# Reading the interface between a minibinder and a streptococcal Ig domain protein

The target is an Ig domain-containing protein from Streptococcaceae, and the sequence here may be just one of its domains. The site is mostly loops, with acidic side chains and exposed backbone beside a small nonpolar patch.

Target sequence: MITADDATVTEKAPISPIPVTVTDEDDDTIAIDPNDVTGLPDGLAYNPATEAIEGTPTVSDWGTTEESRDFPVEIKATDGAGNEATKTITITVQRDTDGDGDPDVTDPDDDGIKDEDDKNPKTDT

Starting minibinder, 85 residues: MIIITLDAGGVRADDRLLENLRIMLEKRYLRKFPDADELPFEVFRDGNTLIVRSPDEALADFFYRVAEIFVRAFGLEGATMEEED

The two are predicted to dock like this:
Amino acid sequence: MITADDATVTEKAPISPIPVTVTDEDDDTIAIDPNDVTGLPDGLAYNPATEAIEGTPTVSDWGTTEESRDFPVEIKATDGAGNEATKTITITVQRDTDGDGDPDVTDPDDDGIKDEDDKNPKTDT
Amino acid sequence: MIIITLDAGGVRADDRLLENLRIMLEKRYLRKFPDADELPFEVFRDGNTLIVRSPDEALADFFYRVAEIFVRAFGLEGATMEEED
């Protein structure tokens, strides 16, 4: 059984690793081959040691008005008996033109509703 | 004492590869023994080989199977196991 969820990540920043695990009731040593995780955005790869998709995603050909892109990622696992399981997840890469870790769709100018969320109690004033 | 030697072959056995081996062993060991306080193995690099060493001979099959997964997943040449003593 392959366990993985859809994820949203930001380009040009190291992602929070996306867990991708495989379990087999009869075989504790089943693993996913990195080559069987296909469709990943550039800069991401599956690490079978950590059992996660890791890296820093990049998109080199954003359309003029494109703010995010969906990547269907196919995951295949084969157990010791030759049985195959497949799962497809969607990794959404958000555009981050200046590479500051905030996607371009973050609300930079409007409203200011979030001004108080992440307050640091150490004040400057 | 169990000694497993992974021959990296054309893959460079660097500190990143060694760290990935350590992570895979730790994660799979703790999955099998979730109550463990200690890890009964050590990993280190010797030239273009990675070495797993453990005093726990009862886990020989476990260590060797994880080594085979690592060889396959990271494209190494192969793994061998030796019992010391």

Every structure and binding effect described here is predicted by computation, not measured.

Binder helix 1 lies across target Asn47, Pro48, Ala49, Thr50 and Glu51, and also reaches target Asp28 and Ile30. Helix 2 meets target Thr29, Pro48 and Ala49. Below, target residues are always labelled as such, and all others are the binder's. Each mutant is built on and compared with the reference, meaning the best design so far.

## The helices around target Pro48 and Ala49

The first mutant combines Lys27→Gln and Phe74→Trp, and predicted binding is greatly reduced. In the starting design, Lys27 on helix 1 lies against target Thr50 and Glu51, while Phe74 on helix 2 covers target Pro48 and Ala49. The mutant has no reliable placement on the target, so lost charge and an oversized ring are only possible explanations.

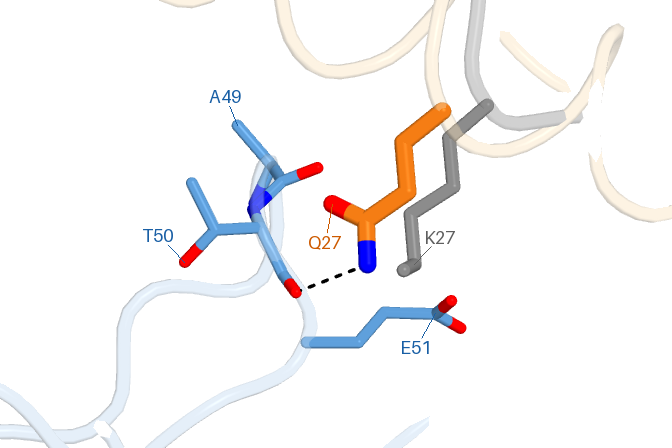
Lys27→Gln near target Ala49, Thr50 and Glu51, with the old side chain gray, the new one orange and target residues blue. In every panel, a dashed line is a polar contact in that particular model; the text counts only contacts that most of the models share.

With Pro55→Tyr and Ala73→Leu, computed binding goes up. Position 55, in a loop, makes no lasting target contact either way. On helix 2, Ala73 touches only target Pro48, whereas leucine also reaches target Asp33. The extra packing plausibly helps, even though Arg28 loses its salt bridge to target Glu51. Both edits enter the reference.

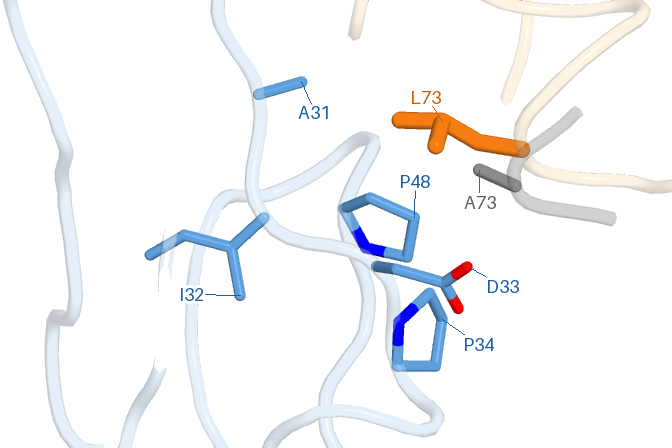
Ala73→Leu beside target Pro48 and the target loop from Ala31 to Pro34.

Ile23→Tyr with Arg31→Lys, both on helix 1, gives a far poorer predicted binder. In the reference, Ile23 sits against target Ala49 and Thr50, and Arg31 forms a salt bridge with target Glu51. Tyrosine may be too bulky, or lysine too short, but the modelled complex is too uncertain to tell.

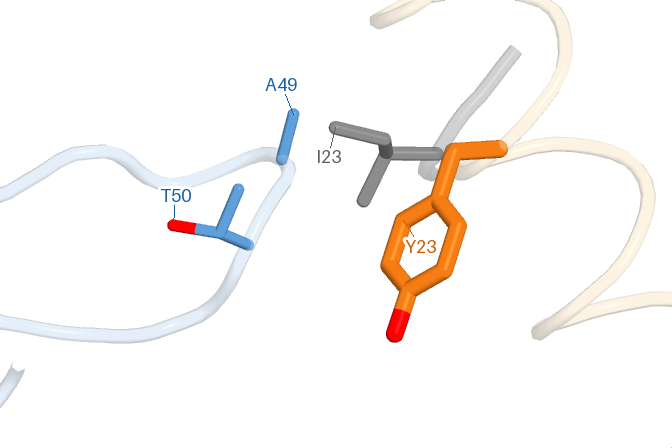
Ile23→Tyr next to target Ala49 and Thr50.

Predicted binding is reduced by Met24→Trp plus Lys27→His. Tryptophan, on helix 1, keeps methionine's contacts with target Pro48 and Ala49 and adds target Ala31. Histidine hydrogen-bonds to the backbone of target Ala49 but gives up lysine's packing against target Thr50 and Glu51. The new contacts may not repay the loss of a long, positive side chain beside an acid.

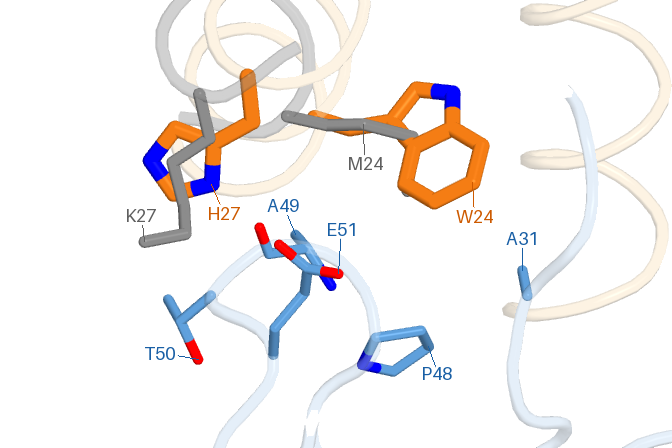
Met24→Trp and Lys27→His with target Ala31 and Pro48 through Glu51.

The next mutant carries Ile23→Val and Lys27→Ala, and computed binding goes down sharply. Valine still touches target Thr50 but no longer target Ala49, and alanine keeps neither of lysine's contacts. Shortening two side chains one helical turn apart probably leaves this stretch of the target poorly covered.

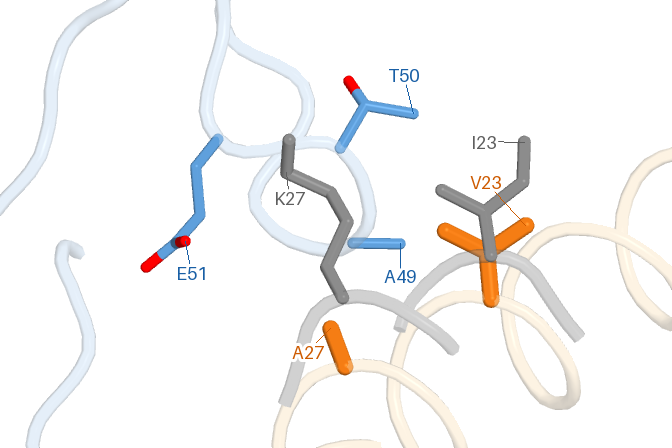
Ile23→Val and Lys27→Ala opposite target Ala49, Thr50 and Glu51.

## The loop around target Asp28, and the interface edges

When Arg28→Tyr is paired with Phe74→Ile, predicted binding is greatly reduced. Arg28 in the reference hydrogen-bonds to the backbone of target Asp28 and Ile30, a job that suits arginine's several donor groups. Tyrosine is unlikely to copy that, and isoleucine lacks the flat ring that covers target Pro48 and Ala49. No trustworthy pose emerges to check either idea.

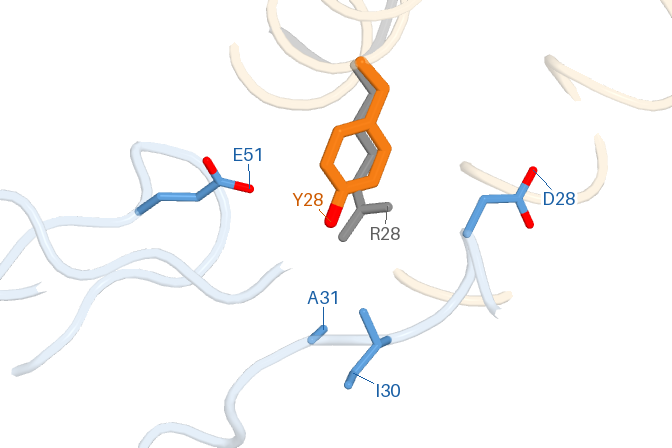
Arg28→Tyr, overlaid on the reference pose, with target Asp28, Ile30, Ala31 and Glu51.

Asn20→Ala and Ile69→Thr make a poorer predicted binder. On helix 1, Asn20 hydrogen-bonds to target Asn47 and rests against target Ala49, while alanine only grazes the latter. On helix 2, isoleucine's packing against target Thr29 gives way to faint contact with target Thr29 and Ala31. Lys27 also comes off target Glu51, so both helices seem to loosen.

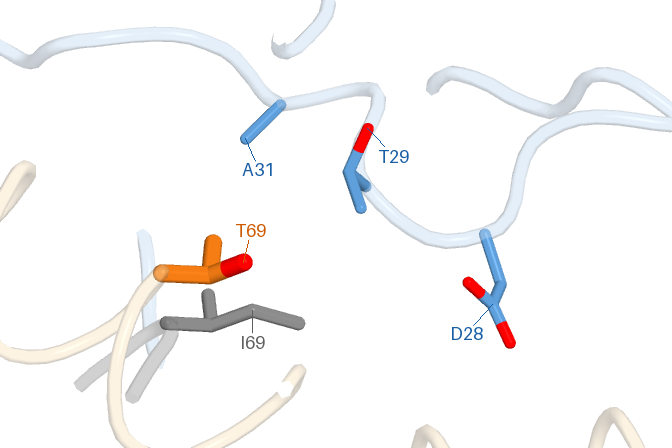
Ile69→Thr beside target Asp28, Thr29 and Ala31.

Computed binding goes down with Glu68→Gln and Leu73→Ala. Position 68 on helix 2 has no stable target contact in either form, while alanine at 73 keeps target Pro48 and loses target Asp33. Since Tyr55 is still present, this supports leucine as the source of the earlier gain, though the edit at 68 prevents a clean test.

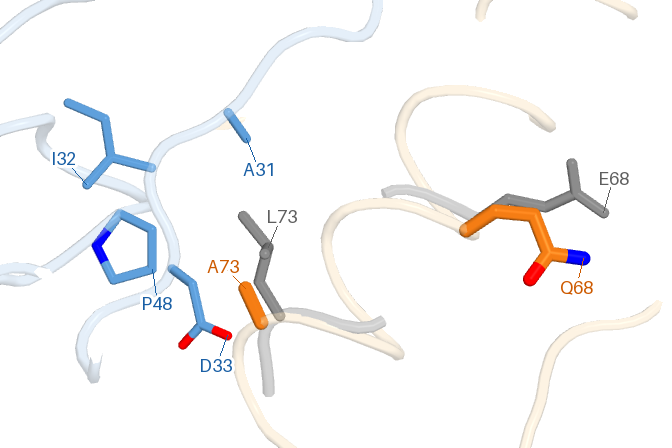
Leu73→Ala and Glu68→Gln, with target Ala31, Ile32, Asp33 and Pro48.

For Asn20→Ser with Met24→Phe, predicted binding is reduced. Serine loses the hydrogen bond to target Asn47, and phenylalanine keeps target Pro48 but trades target Ala49 for target Ala31. Elsewhere, Phe62 gains contact with target Asp28 and Thr29, and Ile23 leaves target Thr50. Arg28 regains its salt bridge to target Glu51 but drops its bond to the backbone of target Asp28. The interface appears to shift into a less favorable fit.

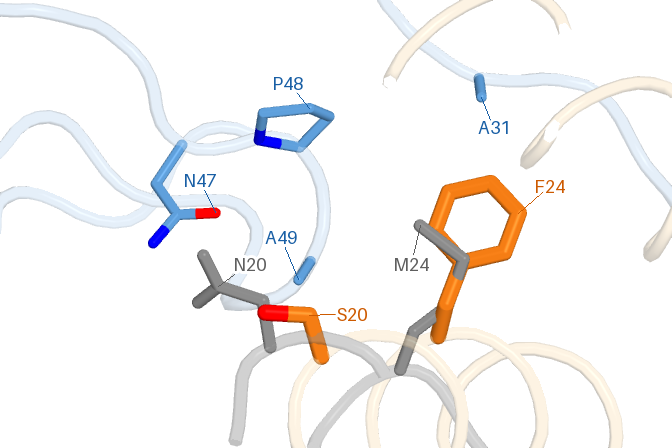
Met24→Phe and Asn20→Ser near target Ala31, Asn47, Pro48 and Ala49.

Ile2→Val and Asp85→Asn leave predicted binding essentially unchanged. One lies in the first strand and the other at the C-terminus, and neither engages the target before or after. These edits are not carried forward.

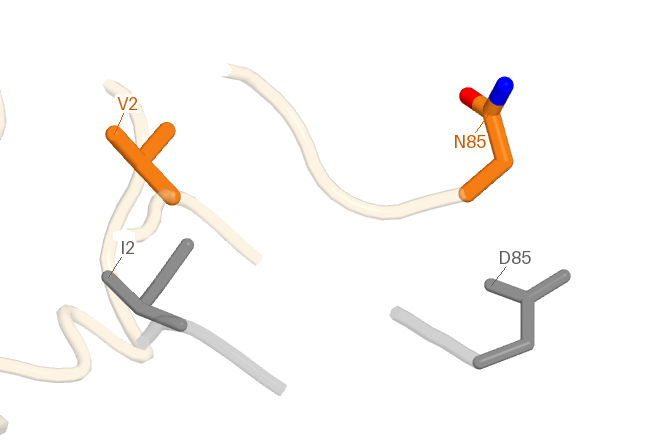
Ile2→Val and Asp85→Asn, with no target residue close enough to draw.

## The basic face of helix 1 and its neighbors

A mutant with Arg31→Tyr and Phe74→Leu is a much poorer predicted binder. Tyrosine rests on target Thr23 instead of pairing with target Glu51, and leucine retains target Pro48 but not Ala49. Lys27 picks up a salt bridge to target Glu51, which apparently cannot make up for the missing charge, the reduced packing, or both.

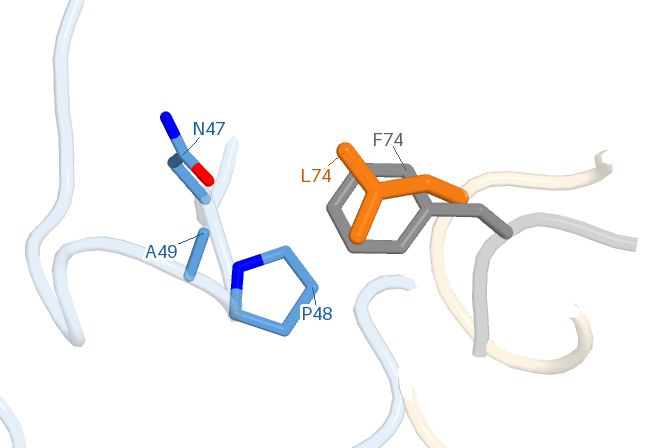
Phe74→Leu beside target Asn47, Pro48 and Ala49.

Met24→Ser together with Lys27→Thr sends computed binding far down. Serine hardly reaches target Pro48 and Ala49, and threonine only brushes target Glu51. Asn20 loses its hydrogen bond to target Asn47, and one Arg28 backbone bond moves from target Asp28 to target Thr29. Short polar side chains seem unable to fill the space between helix and target.

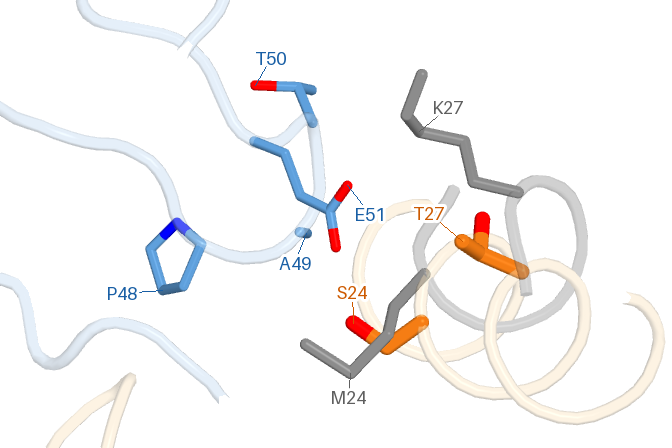
Lys27→Thr and Met24→Ser facing target Pro48 through Glu51.

With Lys27→Arg and Leu73→Ala, predicted binding is reduced. Arginine preserves the packing against target Thr50 and Glu51 and adds a salt bridge to the latter, while alanine again loses target Asp33. Both mutants that remove Leu73 fall behind, which suggests that its loss is responsible and leaves arginine's own effect open.

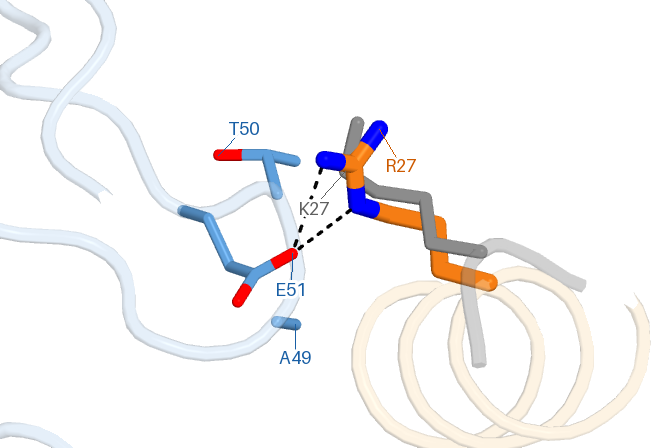
Lys27→Arg near target Ala49, Thr50 and Glu51.

Combining Met24→Tyr with Arg65→Gln yields a poorer predicted binder. Tyrosine touches target Pro48 and Ala49 just as methionine does, so the contacts reveal no cost there. On helix 2, Arg65 forms a salt bridge with target Asp28 in the reference, whereas glutamine simply lies against target Thr29. Losing that charge pair is a plausible cause.

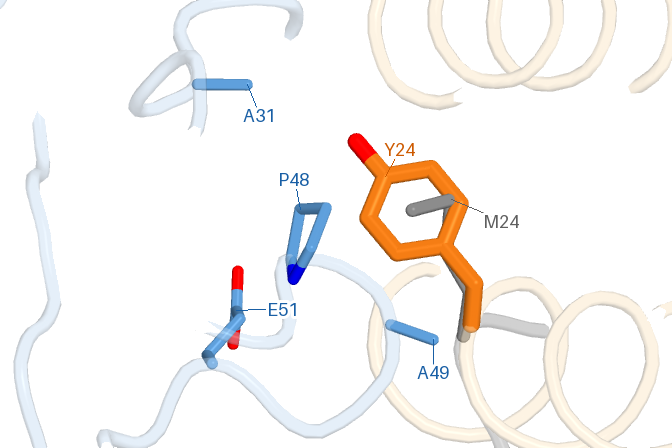
Met24→Tyr with target Ala31, Pro48, Ala49 and Glu51.

Computed binding goes down steeply for Arg28→Tyr plus Arg31→His. These edits remove the arginines that hold the backbone of target Asp28 and Ile30 and the carboxylate of target Glu51. The mutant cannot be placed with confidence, but mostly neutral rings are probably poor substitutes on such an acidic surface.

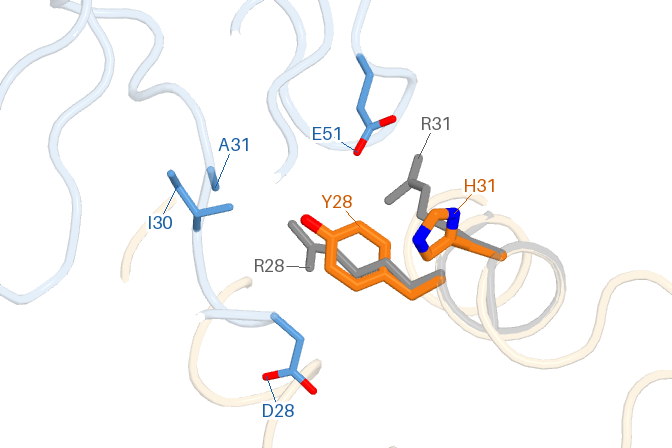
Arg28→Tyr and Arg31→His, overlaid on the reference pose, with target Asp28, Ile30, Ala31 and Glu51.

## Across the site, from target Glu51 to Thr29

Lys27→Arg with Val66→Gln gives a better predicted binder. Arginine keeps lysine's packing and adds both a salt bridge to target Glu51 and a hydrogen bond to the backbone of target Thr50. On helix 2, Val66 has no consistent target contact, but glutamine hydrogen-bonds to the backbone of target Asp28, which Phe62 now touches too. Either new side chain may help by bringing donors within reach of target oxygens. This mutant, which still has Leu73, becomes the reference.

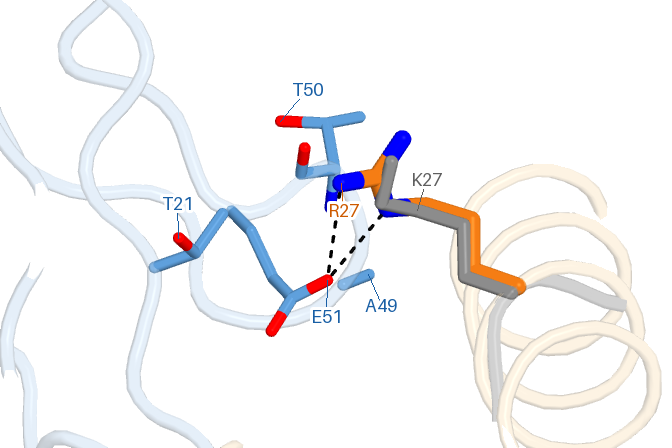
Lys27→Arg, with the old binder overlaid on the new pose, near target Thr21, Ala49, Thr50 and Glu51.

After Arg27→Leu and Arg28→Met, predicted binding is greatly reduced. The reference arginines bond to target Glu51 and to the backbone of target Thr50, Asp28 and Ile30. Neither replacement offers a charge or a side-chain donor, which likely explains why no dependable bound arrangement is found.

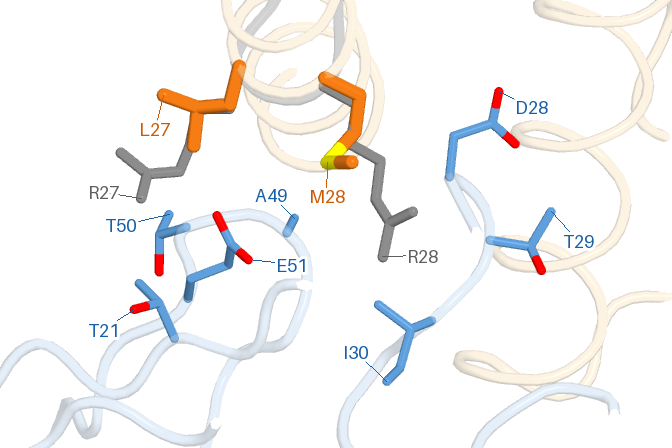
Arg28→Met and Arg27→Leu, overlaid on the reference pose, with target residues including Asp28, Ile30, Thr50 and Glu51.

With Ile69→Leu and Glu82→Arg, predicted binding is improved. Leucine keeps the contact with target Thr29 and extends to target Ala31, and Gln66 gains a further hydrogen bond to target Asp28. Leucine's different branching may fit this loop better. Position 82, in strand 4, stays off the interface, although its charge reversal could favor an acidic target from a distance. Both edits are kept.

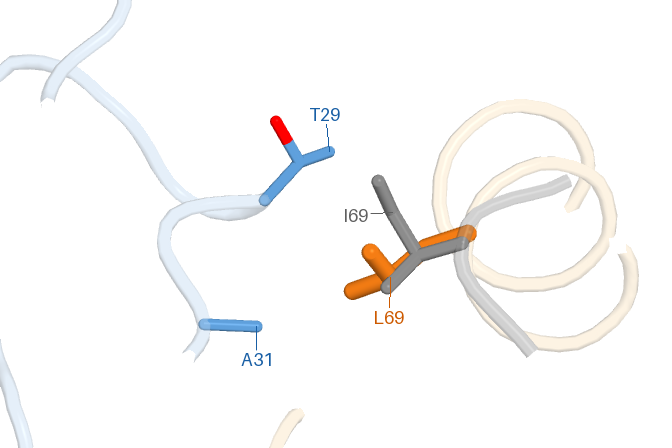
Ile69→Leu beside target Thr29 and Ala31.

## The whole interface

That last mutant is the best design overall, a far better predicted binder than the start, with a confidently modelled interface. It carries Lys27→Arg, Pro55→Tyr, Val66→Gln, Ile69→Leu, Ala73→Leu and Glu82→Arg.

Final sequence: MIIITLDAGGVRADDRLLENLRIMLERRYLRKFPDADELPFEVFRDGNTLIVRSYDEALADFFYRQAELFVRLFGLEGATMREED

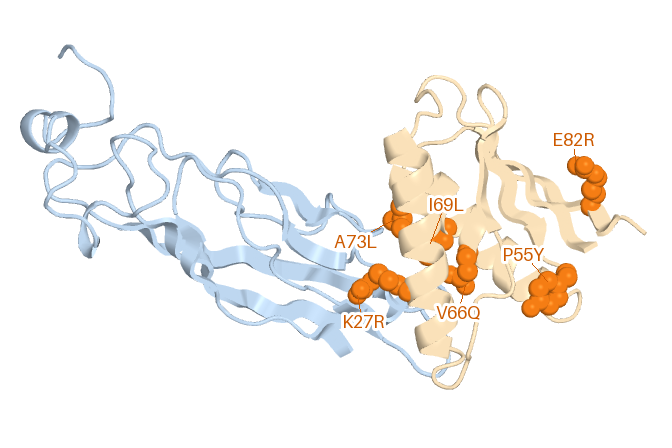
The final complex, with the target pale blue, the binder pale orange and side chains that differ from the start as orange spheres.

Because the edits come in pairs, preferences at single positions are inferences. Above all, the predictions favor long, positive side chains and hydrogen-bond donors facing the target's acids and exposed backbone. Arg27 and Arg31 pair with target Glu51, Lys32 and Arg65 pair with target Asp28, and Arg28 holds the backbone of target Asp28 and Ile30. Amides complete the network, with Asn20 at target Asn47 and Gln66 at target Asp28.

The predictions also favor nonpolar side chains sized to fit. Ile23, Met24 and Phe74 cover target Pro48 through Thr50, Leu69 and Leu73 span target Thr29, Ala31 and Pro48, and Phe62 lies against target Asp28. Tyr55 and Arg82 may simply be passengers.

The changes to avoid, going by these predictions, are stripping charge from helix 1, shortening side chains at 20, 23, 24, 27, 69 or 73, putting aromatic rings at 23, 24, 28 or 31, and replacing Phe74 with a larger ring or an aliphatic chain.